Q: What are the two sequences?

A: The target is an ester cyclase from Mucilaginibacter, possibly one domain of it: MNNTNKDFIIRWFTEVWNNSNPAVMDEMLHPDVKVHGVGETFTGSHLFKDFYDDFRKVYSNLKFDIEKMISEGDEIAALVNVFGIHTATGKEVHFSGVTIAKIEDGVLTSGWNYFDFLGLSKQVGNLEPEQLRK

The starting binder is a nanobody: QVQLQESGGGLVQAGGSLRLSCAASGSSRSFNRMGWYRQAPGKQRELVAHSTSDGSTNYADSVKGRFTISRDNAKNTVYLQMNSLKPEDTAVYYCNARRDYGNFGSFDYWGQGTQVTVSS

In silico complex, binder last:
Amino acid sequence: MNNTNKDFIIRWFTEVWNNSNPAVMDEMLHPDVKVHGVGETFTGSHLFKDFYDDFRKVYSNLKFDIEKMISEGDEIAALVNVFGIHTATGKEVHFSGVTIAKIEDGVLTSGWNYFDFLGLSKQVGNLEPEQLRK
Amino acid sequence: QVQLQESGGGLVQAGGSLRLSCAASGSSRSFNRMGWYRQAPGKQRELVAHSTSDGSTNYADSVKGRFTISRDNAKNTVYLQMNSLKPEDTAVYYCNARRDYGNFGSFDYWGQGTQVTVSS
Repeated sequence: MNNTNKDFIIRWFTEVWNNSNPAVMDEMLHPDVKVHGVGETFTGSHLFKDFYDDFRKVYSNLKFDIEKMISEGDEIAALVNVFGIHTATGKEVHFSGVTIAKIEDGVLTSGWNYFDFLGLSKQVGNLEPEQLRK
Repeated sequence: QVQLQESGGGLVQAGGSLRLSCAASGSSRSFNRMGWYRQAPGKQRELVAHSTSDGSTNYADSVKGRFTISRDNAKNTVYLQMNSLKPEDTAVYYCNARRDYGNFGSFDYWGQGTQVTVSS
């Protein structure tokens, strides 16, 4: 029964993202976690924390709502709806995607993240002014 | 939390030189791009120079040949050597650091700025 994997991923989104509790990452992420789908693949929980901080600087009032979960073995896939506010403009945003997590010995060792980031970017229209690009 | 700390600004005579430094702290991840922008009173912030992690550099036309950007990736630090300074170089100089996450987009950090004043 993969209810432990479901409880893990629910806790992950609830605590880390919805409750803005990044300290839980030290408990839930393997130090050498491999992360896919957020730019180039990287290894290290400290690098994921950098991504988390980057993302939360730009988007506030985040809510991750799990729509569906499918678990098999040591892996779980979660279909997630994300709601938030683009901090600089105050615009409400929403987008969806899938996180696949590999959980070994109670910690996340690999994650795959495939979200509609292009759709998110189009909602905010956030391009560098032409004079800054030059 | 990423913080950028500029240093090296000040008052200098025309024809003089200054070297700006900007160190990034609060992050273990390197930046895809680090650079310098400047803003004079009543003017828009403009690019001065940037350097990407692949070693590419880009300079504003007004500073080419006079300014040199360099990076120390191990220290997450970018430098701007400013030679042959002119009164029109007078501005607040801002450090910028950028991370790219593929189609997810780019995220910029900005320093507080350091004043450079070039007197005649």

Q: Where does it sit?

A: On a mostly helical surface. The target offers hydrophobic Phe51, Phe55 and Phe117, charged Asp50, Asp54 and Lys57, a loop carrying Val38 and Gly39, and a tail around Leu132. Numbering runs sequentially along each chain, without an antibody scheme. All structures and binding effects here are computed, not measured, and may be mistaken.

Q: Binder Phe104, in CDR3, rests against target Phe51, Phe55 and Phe117. Does F104L improve binding?

A: Yes, predicted binding improves, and this variant becomes the incumbent, the best design so far. Leucine keeps all three partners, so a smaller hydrophobic side chain may simply fit among the rings more comfortably.

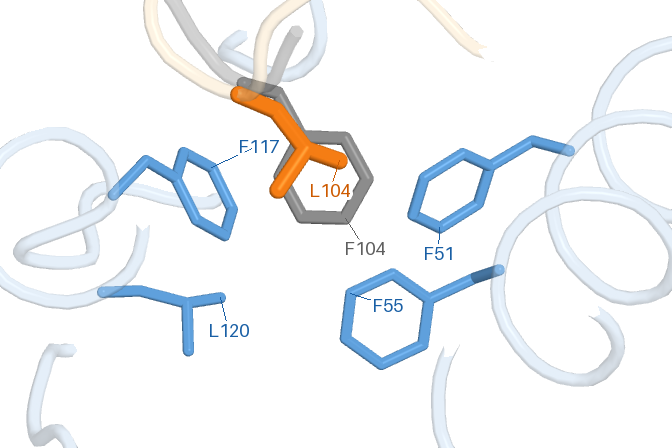
F104L beside target Phe51, Phe55, Phe117 and Leu120, with the old side chain gray, the new one orange and target residues blue. Dashes in these pictures mark polar contacts in a single prediction; only those that persist from model to model count as bonds in the text.

Q: Binder Tyr101, in CDR3, lies against target Val38, Phe51 and Asp54, hydrogen-bonds to Asp54, and pairs backbone to backbone with Gly39. Would Y101S strengthen the grip?

A: No, the predicted grip is far weaker, and the binder has no reliable placement. Serine keeps a hydroxyl but probably lacks the reach and bulk to use it here.

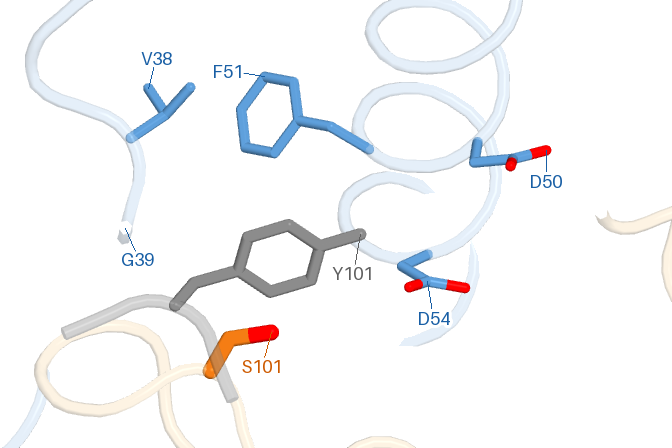
Y101S with target Val38, Gly39, Asp50, Phe51 and Asp54.

Q: Binder His50, in CDR2, makes no lasting contact with the target. True or false: H50K boosts affinity.

A: False; predicted affinity stays level, so the incumbent stands. Lysine hydrogen-bonds to the backbone of target Lys134. Elsewhere, binder Ser28 and Arg98 gain hydrogen bonds while Arg29 loses one, with no net benefit.

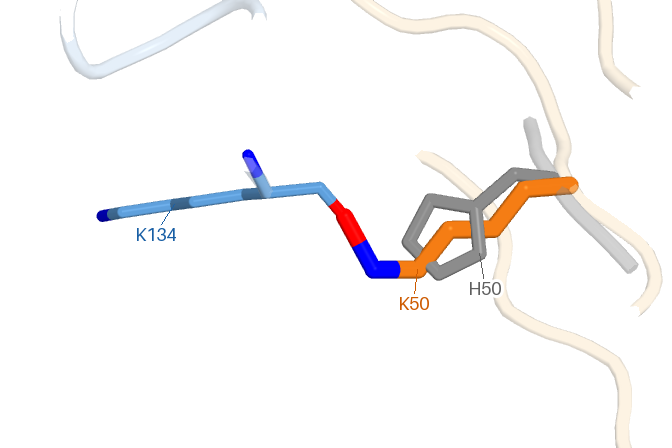
H50K with target Lys134.

Q: Binder Ser27, in CDR1, hydrogen-bonds to target Asp50. Does S27G together with H50K make a better binder?

A: Yes, it is predicted to be better, and both swaps carry forward. Gly27 only grazes Asp50, but neighbouring Ser28 gains a backbone hydrogen bond to it, and Lys50 again reaches target Lys134. Since H50K alone is neutral, glycine's flexibility may be what helps, alone or with the lysine.

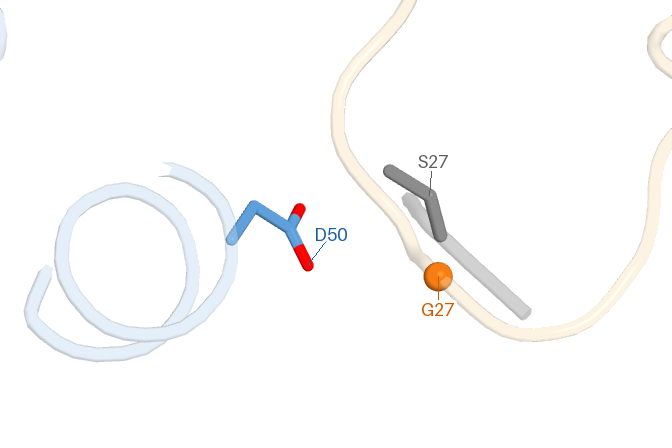
S27G with target Asp50.

Q: Binder Ser28 hydrogen-bonds to target Asp50 through both backbone and side chain. Does S28D improve on the incumbent?

A: Yes, modelled binding improves, making this the new incumbent. Asp28 keeps the backbone bond and settles against target His46. That contact may outweigh having two negative charges close together, though the contacts don't fully explain the gain.

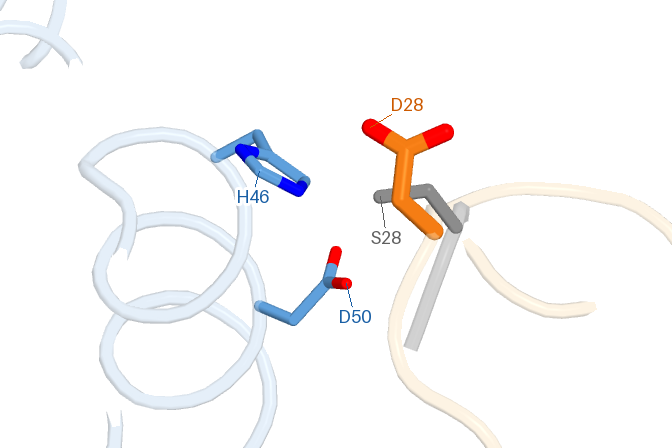
S28D with target His46 and Asp50.

Q: Would Y101I, replacing the binder tyrosine that meets target Val38, Gly39, Phe51 and Asp54, tighten the grip?

A: No, the expected grip weakens sharply, with no dependable binding arrangement. Isoleucine is hydrophobic, but it offers neither a flat ring nor a hydroxyl for Asp54.

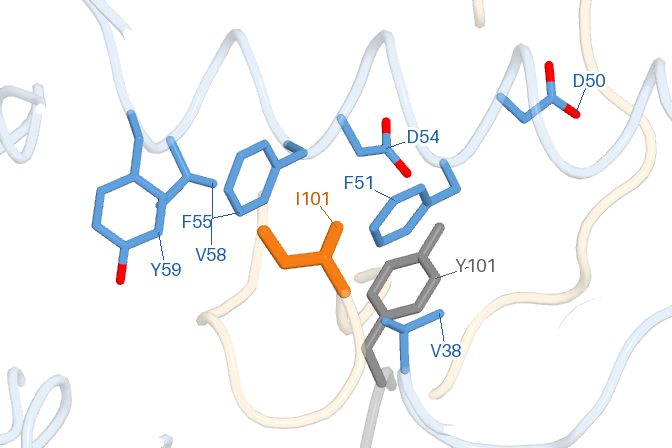
Y101I with target residues including Val38, Phe51, Asp54 and Phe55.

Q: Binder Tyr109, in CDR3, hydrogen-bonds to target Asp54 and leans on Asp54 and Lys57. True or false: Y109R raises affinity.

A: False; computed affinity drops steeply. Arginine forms a salt bridge with Asp54 but brings its positive charge close to Lys57. The binder shifts, and its Arg29 loses target Phe42 and Leu47. Neutral tyrosine probably suits a spot flanked by opposite charges better.

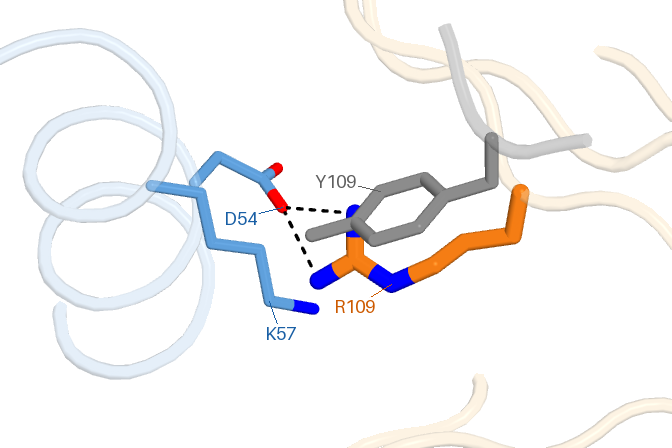
Y109R with target Asp54 and Lys57.

Q: Binder Asp28 touches target His46, while Arg29 lies along Phe42, Leu47 and Asp50 and hydrogen-bonds to Leu47's backbone. Is D28A with R29M a better binder?

A: No, they are predicted to be on par, and the incumbent stays. The His46 contact and Leu47 bond go, as does the repulsion from Asp50. Methionine covers the same three residues, and both positions keep their backbone bonds to Asp50. Side-chain charge may matter little here, or the two effects may cancel.

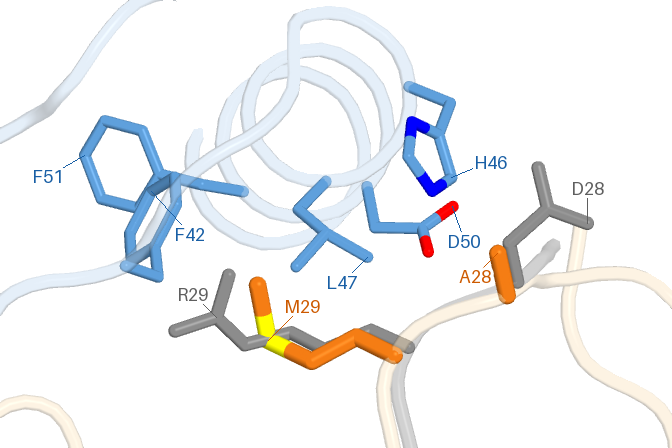
D28A and R29M with target Phe42, His46, Leu47, Asp50 and Phe51.

Q: Binder Asn103, in CDR3, sits against target Leu118. Does N103V improve binding?

A: No, predicted binding declines. Valine touches Phe117 as well as Leu118, so the contacts don't explain the loss. Its branched side chain might suit the loop's shape less well.

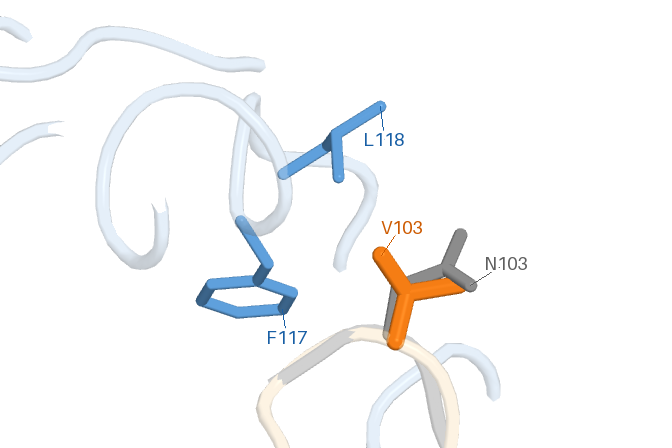
N103V with target Phe117 and Leu118.

Q: Binder Arg99, in CDR3, touches target Asp50 and forms a salt bridge with Asp54, while Leu104 nestles among Phe51, Phe55 and Phe117. Would R99L with L104Y strengthen the grip?

A: No, the modelled grip is much weaker, and no convincing complex emerges. Leucine cannot form the salt bridge, and tyrosine would bring bulk and a hydroxyl into a greasy patch. Either could be responsible.

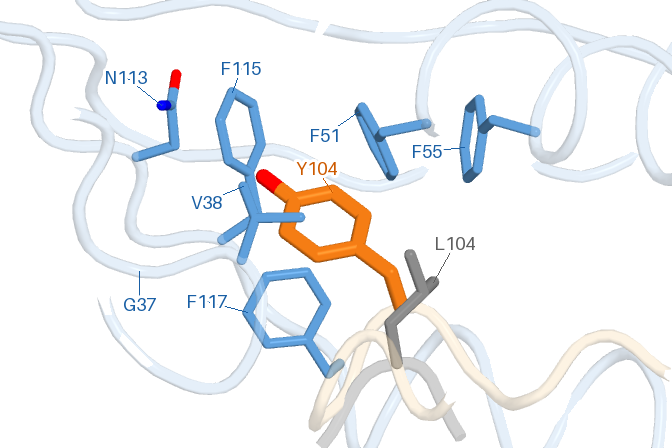
L104Y, from the variant also carrying R99L, with target residues including Phe51, Phe55 and Phe117.

Q: Take those same two residues, the Asp54 partner and the leucine among the rings. True or false: R99L with L104F boosts affinity.

A: False; predicted affinity falls a long way. Leu99 hardly reaches Asp54, while Phe104 adds target Val38 and Phe115 to its partners. The binder shifts, and its Asp28 loses His46 and Asp50, although Arg29 gains a salt bridge to Asp50. Both variants with R99L fare badly, which points to the missing Asp54 bridge, but neither isolates it.

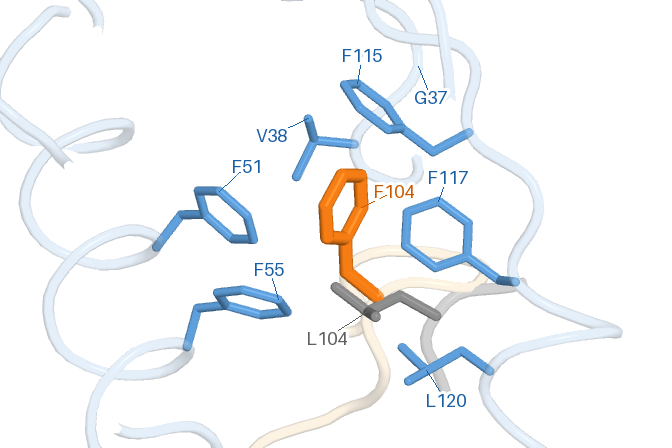
L104F, from the variant also carrying R99L, with target residues including Val38, Phe51, Phe55, Phe115 and Phe117.

Q: Binder Asp28 meets target His46 and Asp50, and Tyr101 spans Val38, Gly39, Phe51 and Asp54. Is D28N with Y101F the better binder?

A: No, it is predicted to be far poorer, without a trustworthy docking position. Phenylalanine keeps the ring but lacks the hydroxyl for Asp54. That is the likelier cause, since position 28 accepts other residues, but D28N cannot be excluded.

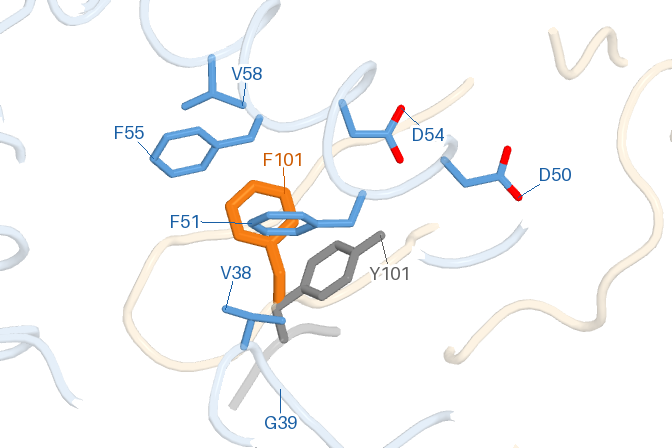
Y101F, from the variant also carrying D28N, with target residues including Val38, Gly39, Phe51 and Asp54.

Q: Binder Lys50 hydrogen-bonds to the backbone of target Lys134. Does K50E improve binding?

A: No, computed binding is on a par, so lysine stays. Glutamate forms a salt bridge with target Arg133 instead, while binder Trp110 loses touch with Leu132. With histidine, lysine and glutamate all tolerated, this position seems to contribute little.

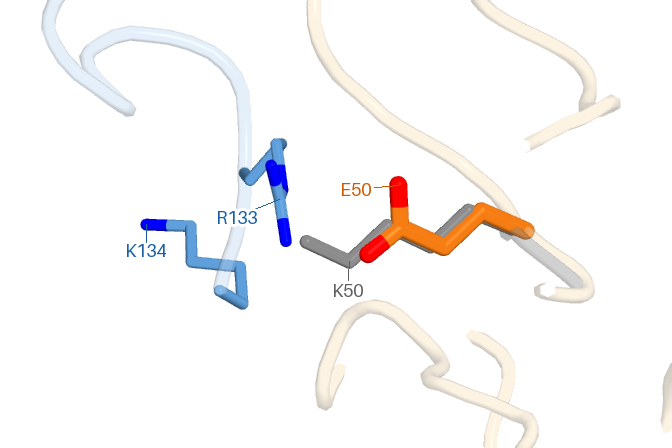
K50E with target Arg133 and Lys134.

Q: Binder Gly102, in CDR3, just brushes target Gly39. Would G102N strengthen the grip?

A: No, the predicted grip weakens. Asparagine makes only glancing contact with Gly39 and Glu40. The loop may need glycine's backbone freedom next to Tyr101.

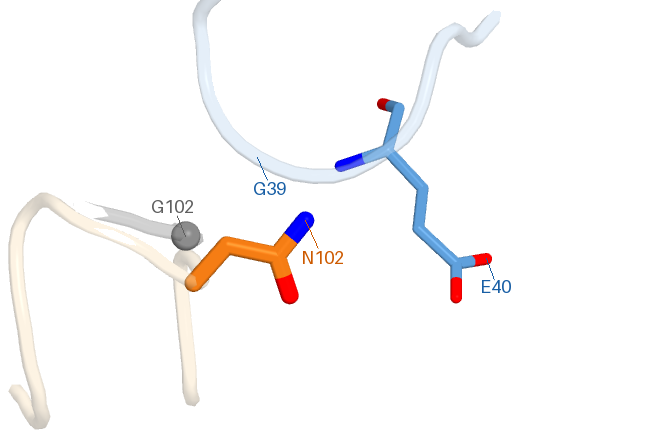
G102N with target Gly39 and Glu40.

Q: True or false: Y101L, at the binder tyrosine lying on target Val38 and Phe51 and bonded to Gly39 and Asp54, boosts affinity.

A: False; expected affinity drops heavily, and the binder's position becomes uncertain. Leucine works at 104, but this spot apparently needs polar bonding as well as hydrophobic bulk.

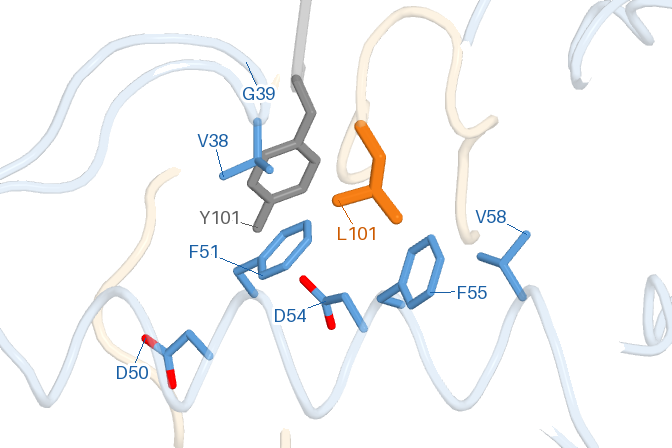
Y101L with target residues including Val38, Gly39, Phe51 and Asp54.

Q: Binder Arg29 covers target Phe42, Leu47 and Asp50, and Tyr101 links the Gly39 loop to Asp54. Does R29Y with Y101L make a better binder?

A: No, it is predicted to be much poorer, again with no credible placement. Y101L alone does as much, so R29Y evidently doesn't rescue it, and its own effect remains unknown.

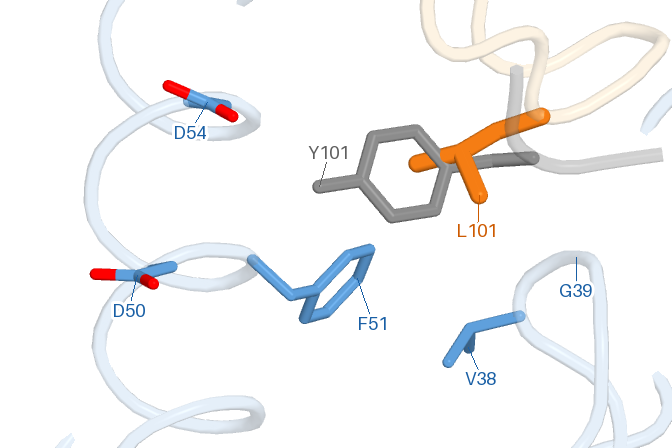
Y101L, from the variant also carrying R29Y, with target Val38, Gly39, Asp50, Phe51 and Asp54.

Q: Which design is best overall?

A: The incumbent carrying S27G, S28D, H50K and F104L: QVQLQESGGGLVQAGGSLRLSCAASGGDRSFNRMGWYRQAPGKQRELVAKSTSDGSTNYADSVKGRFTISRDNAKNTVYLQMNSLKPEDTAVYYCNARRDYGNLGSFDYWGQGTQVTVSS

It is predicted to bind far better than the start, with moderate confidence in the modelled interface.

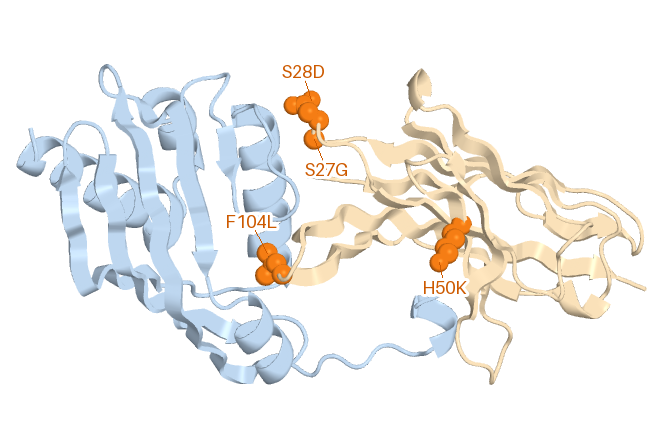
The final complex, with the target pale blue, the binder pale orange and side chains that differ from the start as orange spheres.

Q: What does this target want from a binder?

A: The predictions favor a CDR3 that surrounds target Asp54 with binder Arg99, Tyr101 and Tyr109: a positive charge for the salt bridge, and two rings that can also hydrogen-bond. Tyr101 has the strongest evidence, as every variant replacing it loses heavily; Arg99 is only changed alongside another swap. Leucine is preferred at 104, against the target's three phenylalanines, with glycine at 102 and asparagine at 103.

In CDR1, the predictions favor Gly27 and Asp28, backbone bonds from 28 and 29 to target Asp50, and a long side chain at 29 over Phe42 and Leu47. Binder position 50 tolerates either charge.

They disfavor small or aliphatic residues at 101, a positive charge at 109 beside target Lys57, and probably any loss of the salt bridge at 99. Extra contacts alone are no guarantee of better predicted binding.